Designing a minibinder against a Chloroflexota Lrp/AsnC family regulator

The binder covered a surface where a helix of the target lay beside an extended strand, with a short second strand and a loop at one end. The target was an Lrp/AsnC family transcriptional regulator from Chloroflexota, and the binder was a helical protein of 66 residues. All structures and binding effects here were computed rather than measured, and the predictions may be mistaken.

Target sequence: MATVALDETDLKIIELLQQDARMTNAAVAAAVGLSAPSVFERIRKLEQRRVIQRYTVTVDPVALGKTLTAFIRITVAYDEKHDPGIEAISRDPDVLELYSVAGEDCFIIKTRVGSADELQAVINRIRAQVTILRSVTMIALSTLKENAPISTAPPNGKAKTKTPTRTRR

Starting binder: MSLEEQAKLYLDAAIVAIRNMERDGNVKRKLTKKDVEEQQEKLAKAKTESEVMYEIREFVKEFVPQ

A model of the two together, with the target as the first chain:
Amino acid sequence: MATVALDETDLKIIELLQQDARMTNAAVAAAVGLSAPSVFERIRKLEQRRVIQRYTVTVDPVALGKTLTAFIRITVAYDEKHDPGIEAISRDPDVLELYSVAGEDCFIIKTRVGSADELQAVINRIRAQVTILRSVTMIALSTLKENAPISTAPPNGKAKTKTPTRTRR
Amino acid sequence: MSLEEQAKLYLDAAIVAIRNMERDGNVKRKLTKKDVEEQQEKLAKAKTESEVMYEIREFVKEFVPQ
């Protein structure tokens, strides 16, 4: 399948739920000008097609003792450990994001831990899984933006329009 | 977390980062005990989070390749 067909109403529903996933079907219906059953059916289809992949919350990592964010860039040998090792890294609970990248490095890993000792422990587990040729560990000194909702705006050159019954009230 | 606690956390994390890059032969020069002691003194003088971040950033730059 080349693309998922989404109409303007689907995009508005996705926009609203990305901002507040606790909105009721009735509240969403009021916002998009449809009946609650119609919104329920649209959301169900979005879930079934995995356009809506899951409902979750964002959490303050400091509240969980995760005071340190790091990005680890690795260059790994393409040997017998490569594929199973990357799979194991992807399942590590302290590995929050893992990207295969094009460039000088092979992968970028995001981790959150509570101490430098824990950072070393994550690095040790990564080294145990793959043959590291080079690594760079970057300490995030602050998080300026994170977990932004994905834009539902039309491609560049066309502005998304809001069409409420009234702009006030 | 106090400014002093943040400075220590980031310094310890920077040391981990530098030493792991040393292990891979990916540094301009090796980290010494004197380097750490001098950095501790600089961080003790920092009065804001921005000053701590600047000092940690400049510290790491002294060891990582350009």
């Amino acid at each position: 399948m080349a693309t998922v067909a989404l109409d303007e109403t689907d995009l508005k529903i996705i926009e609203l739920l990305q901002q507040d996933a606790r909105m009721t079907n009735a509240a969403v219906a009021a916002a998009v000008g449809l009946s609650a059953p119609s919104v329920f059916e649209r959301i169900r289809k979005l879930e079934q097609r995995r356009v809506i992949q899951r409902y979750t919350v964002t959490v303050d990592p400091v509240a969980l003792g995760k005071t340190l964010t790091a990005f680890i860039r690795i260059t790994v040998a393409y040997d017998e450990k490569h594929d199973p090792g990357i799979e194991a890294i992807s399942r590590d609970p302290d590995v929050l994001e893992l990207y295969s990248v094009a460039g000088e490095d092979c992968f970028i890993i995001k981790t959150r831990v509570g101490s430098a000792d824990e950072l070393q422990a994550v690095i040790n587990r990564i080294r145990a899984q793959v043959t590291i040729l080079r690594s760079v560990t970057m300490i995030a000194l602050s998080t300026l933006k994170e977990n932004a909702p994905i834009s539902t705006a039309p491609p560049n050159g066309k502005a998304k329009t809001k069409t409420p019954t009234r702009t006030r009230r | 977390m106090s400014l002093e606690e943040q400075a220590k956390l980031y310094l310890d994390a920077a040391i981990v980062a530098i030493r792991n890059m040393e292990r891979d032969g990916n540094v301009k020069r090796k980290l010494t005990k004197k380097d750490v002691e001098e950095q501790q003194e600089k961080l003790a003088k920092a009065k804001t989070e921005s000053e701590v971040m600047y000092e940690i950033r400049e510290f790491v730059k002294e060891f990582v390749p350009q």

At the start, the binder's first helix ran from the target's T67 and L68, past A116, L119 and I123, to a polar patch formed by R127, R134 and S135. Its third helix rested against target L141.

1. The first trial paired V16L with M21L, and the variant was predicted to bind worse than the starting design. Binder V16 had sat against target A116, L119 and Q120, and M21 against V136. The variant could not be placed reliably, so its new contacts were unknown. Leucine may have been too large at position 16, but either mutation could have been responsible.

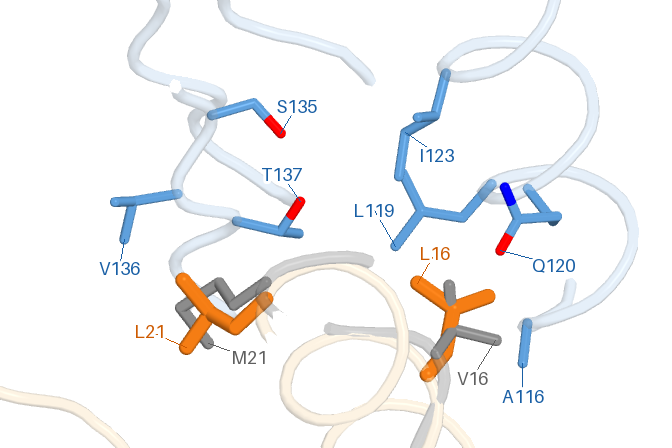
V16L and M21L near target A116, L119, Q120 and V136, with old side chains in gray, new ones in orange and target residues in blue. In every panel, a dashed line is a polar contact in that particular model; the discussion ignores those that don't recur across predictions.

2. With M1Y, V16I, D24N and I56L, predicted binding was greatly reduced. No dependable arrangement of the complex emerged. Binder D24 had formed a salt bridge with target R127 and hydrogen bonds with S135, and asparagine lacks the charge for that bridge. This was a plausible cause, although the changes at V16, at I56 beside target L141 and at the barely engaged M1 may have contributed.

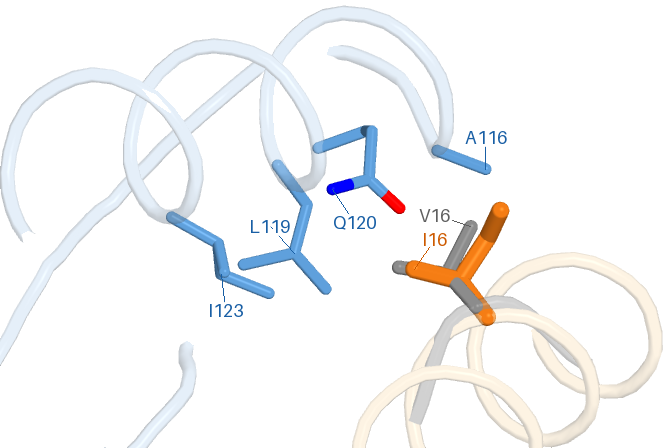
V16I beside target A116, L119, Q120 and I123.

3. L9V and M21S left predicted binding essentially unchanged. Binder L9 had leaned on target T67, whereas the shorter valine only grazed T67 and L68. Serine gave up methionine's contact with target V136 but hydrogen-bonded to the backbone of S135, perhaps offsetting the lost packing. The starting design remained the best design so far.

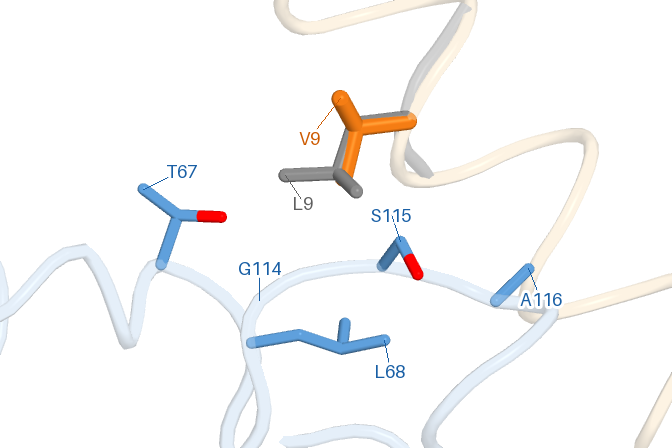
L9V beside target T67, L68 and S115.

4. After N26E and M53Q, the binder was about as likely to bind as before, by the model. Glutamate lost the contacts of binder N26 with target R134 and the S135 backbone, while glutamine still lay against target L141. Nearby, binder N20 and D24 each lost a hydrogen bond, and D24 gained contact with target I132. The polar end evidently tolerated some rearrangement, but neither mutation was kept.

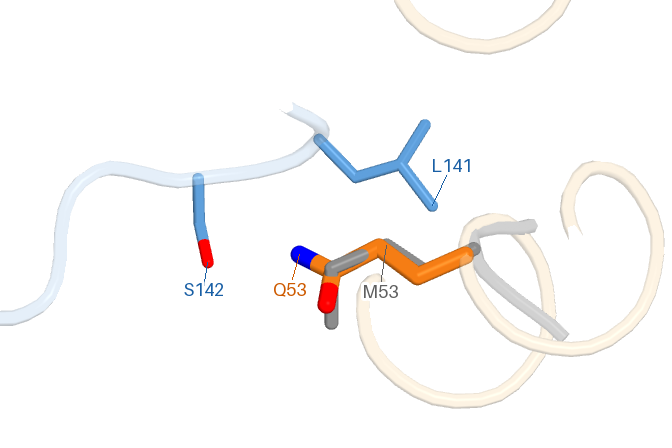
M53Q beside target L141 and S142.

5. Q6R with Y10L was predicted to bind better. Binder Q6 had made no lasting contact, but the longer arginine hydrogen-bonded to the backbone of target T67 and L141. Leucine stayed against L141, though it gave up tyrosine's hydrogen bond there and its packing with I139. Binder L9 also gained contact with target S115. Arginine suits exposed backbone carbonyls and may have taken over tyrosine's polar role. Both mutations entered the best design so far.

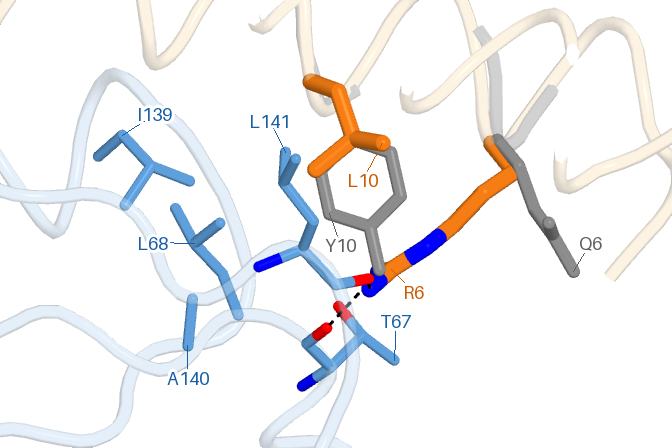
Y10L and Q6R near target T67, I139 and L141.

6. The combination of L9Y and N26E was far less likely to bind, by the model. Binder L9 had nestled among target T67, L68 and S115, and N26 against R134, but the variant's position was uncertain. Since N26E had been tolerated in trial 4, albeit in a different background, suspicion fell on the bulky tyrosine.

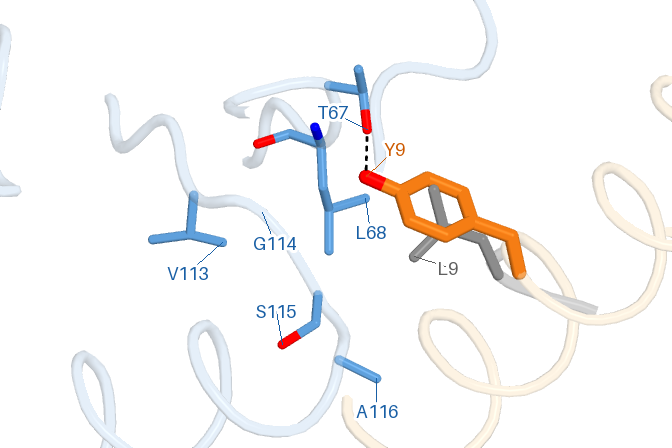
L9Y near target T67, L68 and S115.

7. Predicted binding was reduced by A17E and R23Q. Glutamate kept alanine's contact with target T137 and reached I139, bringing a charge against a hydrophobic side chain. Glutamine removed the like-charge pairing of binder R23 with target R127, but also most of their packing. Binder D24 and N26 lost contact with target R134 as well. Any electrostatic relief was apparently outweighed.

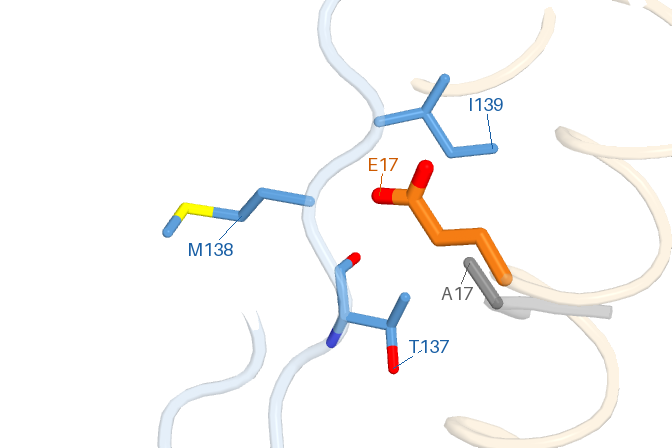
A17E beside target T137 and I139.

8. R6D and D24R gave a variant predicted to bind much worse. Its placement was unreliable, but both mutations reversed a charge at a contact site. Aspartate could not donate the hydrogen bonds that binder R6 had made to the target backbone. Arginine at position 24 would have faced target R127 and R134, probably replacing attraction with repulsion.

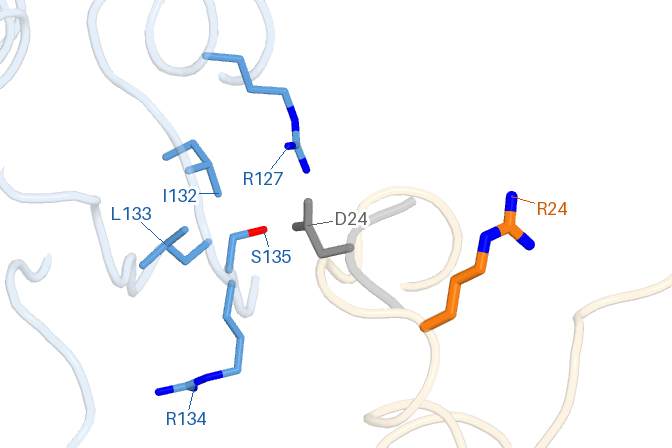
D24R near target R127, R134 and S135, with the variant laid onto the earlier design's pose.

9. With N20D, M21Q and R23L, predicted binding was improved. Aspartate stayed against target I123, gained a salt bridge with R127 and hydrogen-bonded to S135, while asparagine's bond to Q120 and one from binder D24 to S135 were lost. Glutamine preserved the contact with target V136. Leucine lay against R127 without the old positive charge. Better charge matching around R127 was the likely explanation, though no mutation was tested alone. All three were carried forward.

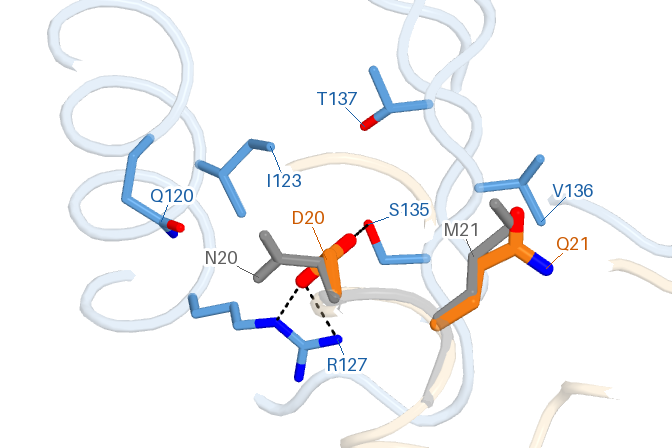
N20D and M21Q near target I123, R127, S135 and V136.

10. S50E and M53F made the design more likely to bind, by the model. Binder position 50 had no lasting target contact before or after. Phenylalanine kept methionine's contact with target L141 and extended it to S142. The broad ring may have covered this loop more fully, although an indirect effect of the glutamate could not be excluded. Both were retained.

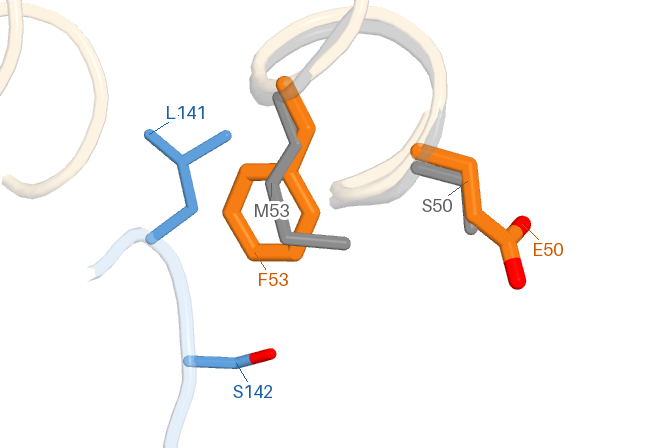
M53F and S50E, with target L141 and S142.

11. A variant carrying A14S, K30P, Q39A and V64T was predicted to bind better, and became the best design so far. Serine only brushed target I139, as alanine had, and the other positions made no steady contact with the target. The contacts did not explain the gain. Proline might have stiffened the binder's loop, but that was conjecture.

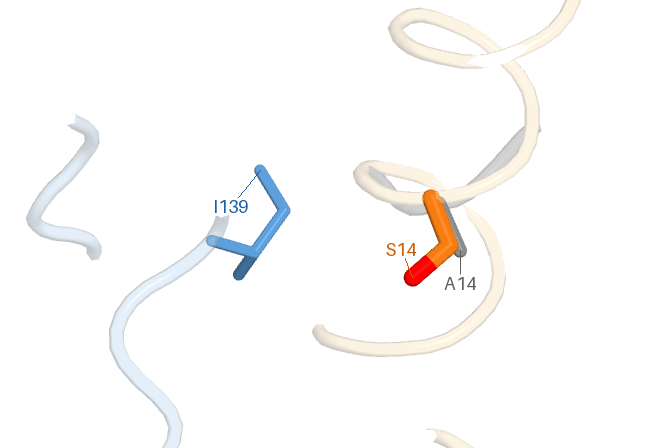
A14S beside target I139.

12. Predicted binding was sharply reduced with R6V, L9Y, A13L and Q21S. Valine lost the hydrogen bond from binder R6 to the target's L141 backbone. Tyrosine touched target L68 and G114 but left T67 and S115, and binder M1 also came off T67. Leucine added target A116 and L119 to alanine's contacts with L68 and I139, while serine traded V136 for the S135 backbone, as in trial 3. The larger residues at positions 9 and 13 may have crowded the helix despite making new contacts.

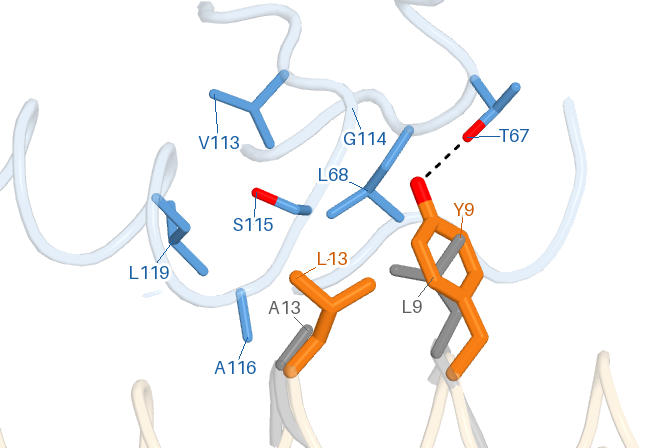
A13L and L9Y near target T67, L68, G114, A116 and L119.

13. K61S and F63I made no appreciable difference to predicted binding. Both lay in the binder's third helix, and neither the old nor the new side chains engaged the target. They were not kept.

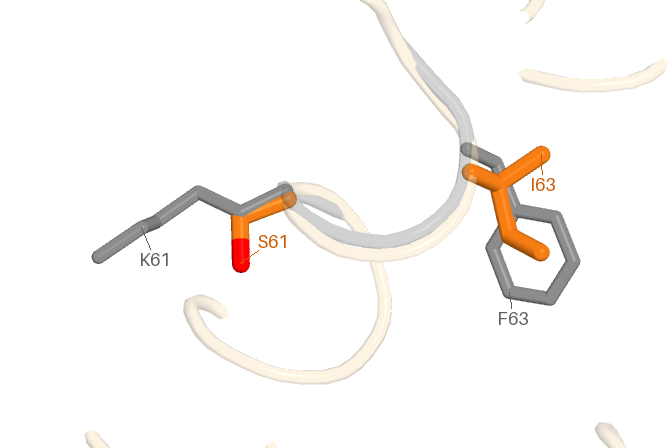
K61S and F63I, with no target residue close enough to be drawn.

14. The binder was predicted to bind worse with M1E, D20E and I56L. E20 kept the salt bridge with target R127 but hydrogen-bonded to Q120 instead of S135, and L56 still met L141. E1 only skimmed T67, where methionine had packed. Binder R6 lost its bond to the target's L141 backbone and L9 left T67, while A17 gained target I139 and D24 regained a bond to S135. The loosening at the start of the helix may have outweighed those gains.

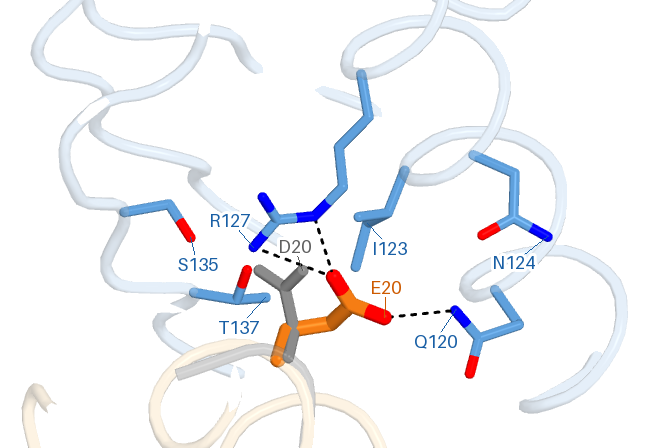
D20E near target Q120, I123, R127 and S135.

15. With E4A and K61S, predicted binding held roughly level. Neither binder position had a lasting target contact before or after, so removing these charges apparently mattered little. The best design so far stood.

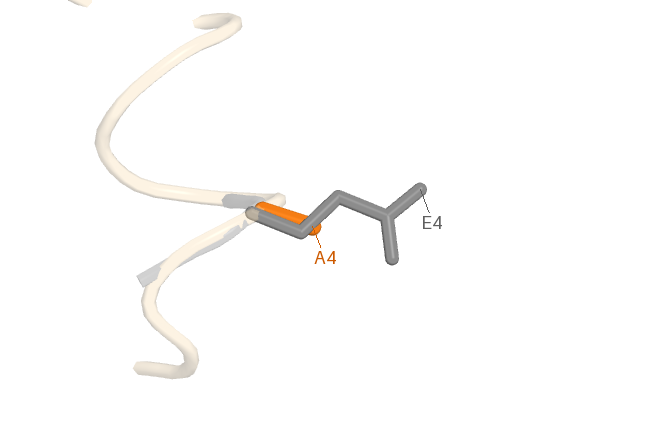
E4A, with no target residue close enough to be drawn.

16. V16N and D24W left the binder much less likely to bind, by the model. No trustworthy complex was obtained. Asparagine would have put a polar amide against target A116 and L119, and tryptophan would have replaced the salt bridge to R127 with a large neutral ring. Either could have caused the loss.

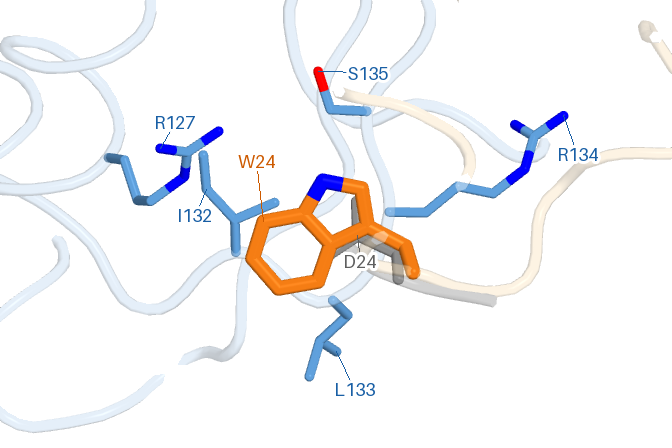
D24W near target R127, R134 and S135.

The overall best was the design from trial 11, which combined the mutations of trials 5, 9, 10 and 11. It was predicted to bind far better than the start, and its interface was modelled with confidence.

Final binder: MSLEERAKLLLDASIVAIRDQELDGNVKRPLTKKDVEEAQEKLAKAKTEEEVFYEIREFVKEFTPQ

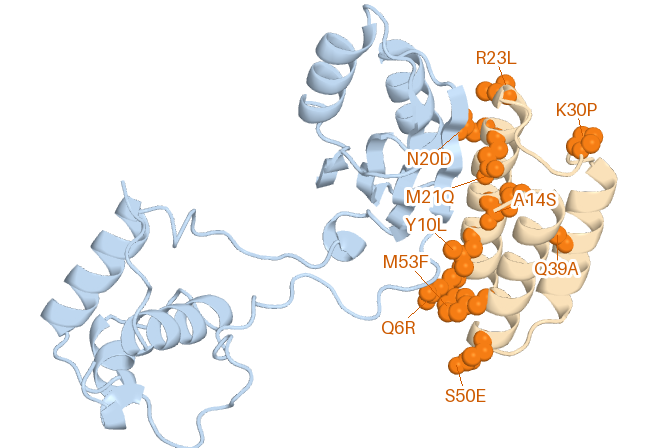
The whole final complex, with the target in pale blue, the binder in pale orange and side chains that differ from the start as orange spheres.

For this target, the predictions favored a first helix with modest hydrophobic side chains along its middle: L9 against target T67, L68 and S115, A13 against L68 and I139, V16 against A116 and L119, and A17 against T137. At the polar end, they favored acidic D20 and D24 facing target R127, with neutral L23 packed alongside. At the other end, they favored a long hydrogen-bond donor, R6, reaching the backbone of target L141, with binder L10, F53, I56 and R57 packed around that leucine. Binder positions 21 and 26 appeared more forgiving.

The predictions argued against tyrosine at binder position 9, a larger residue at 13, a charge at 17, and replacing R6, V16 or D24. Because mutations always came in combination, these preferences were inferred from groups, and each remained a hypothesis for experiment.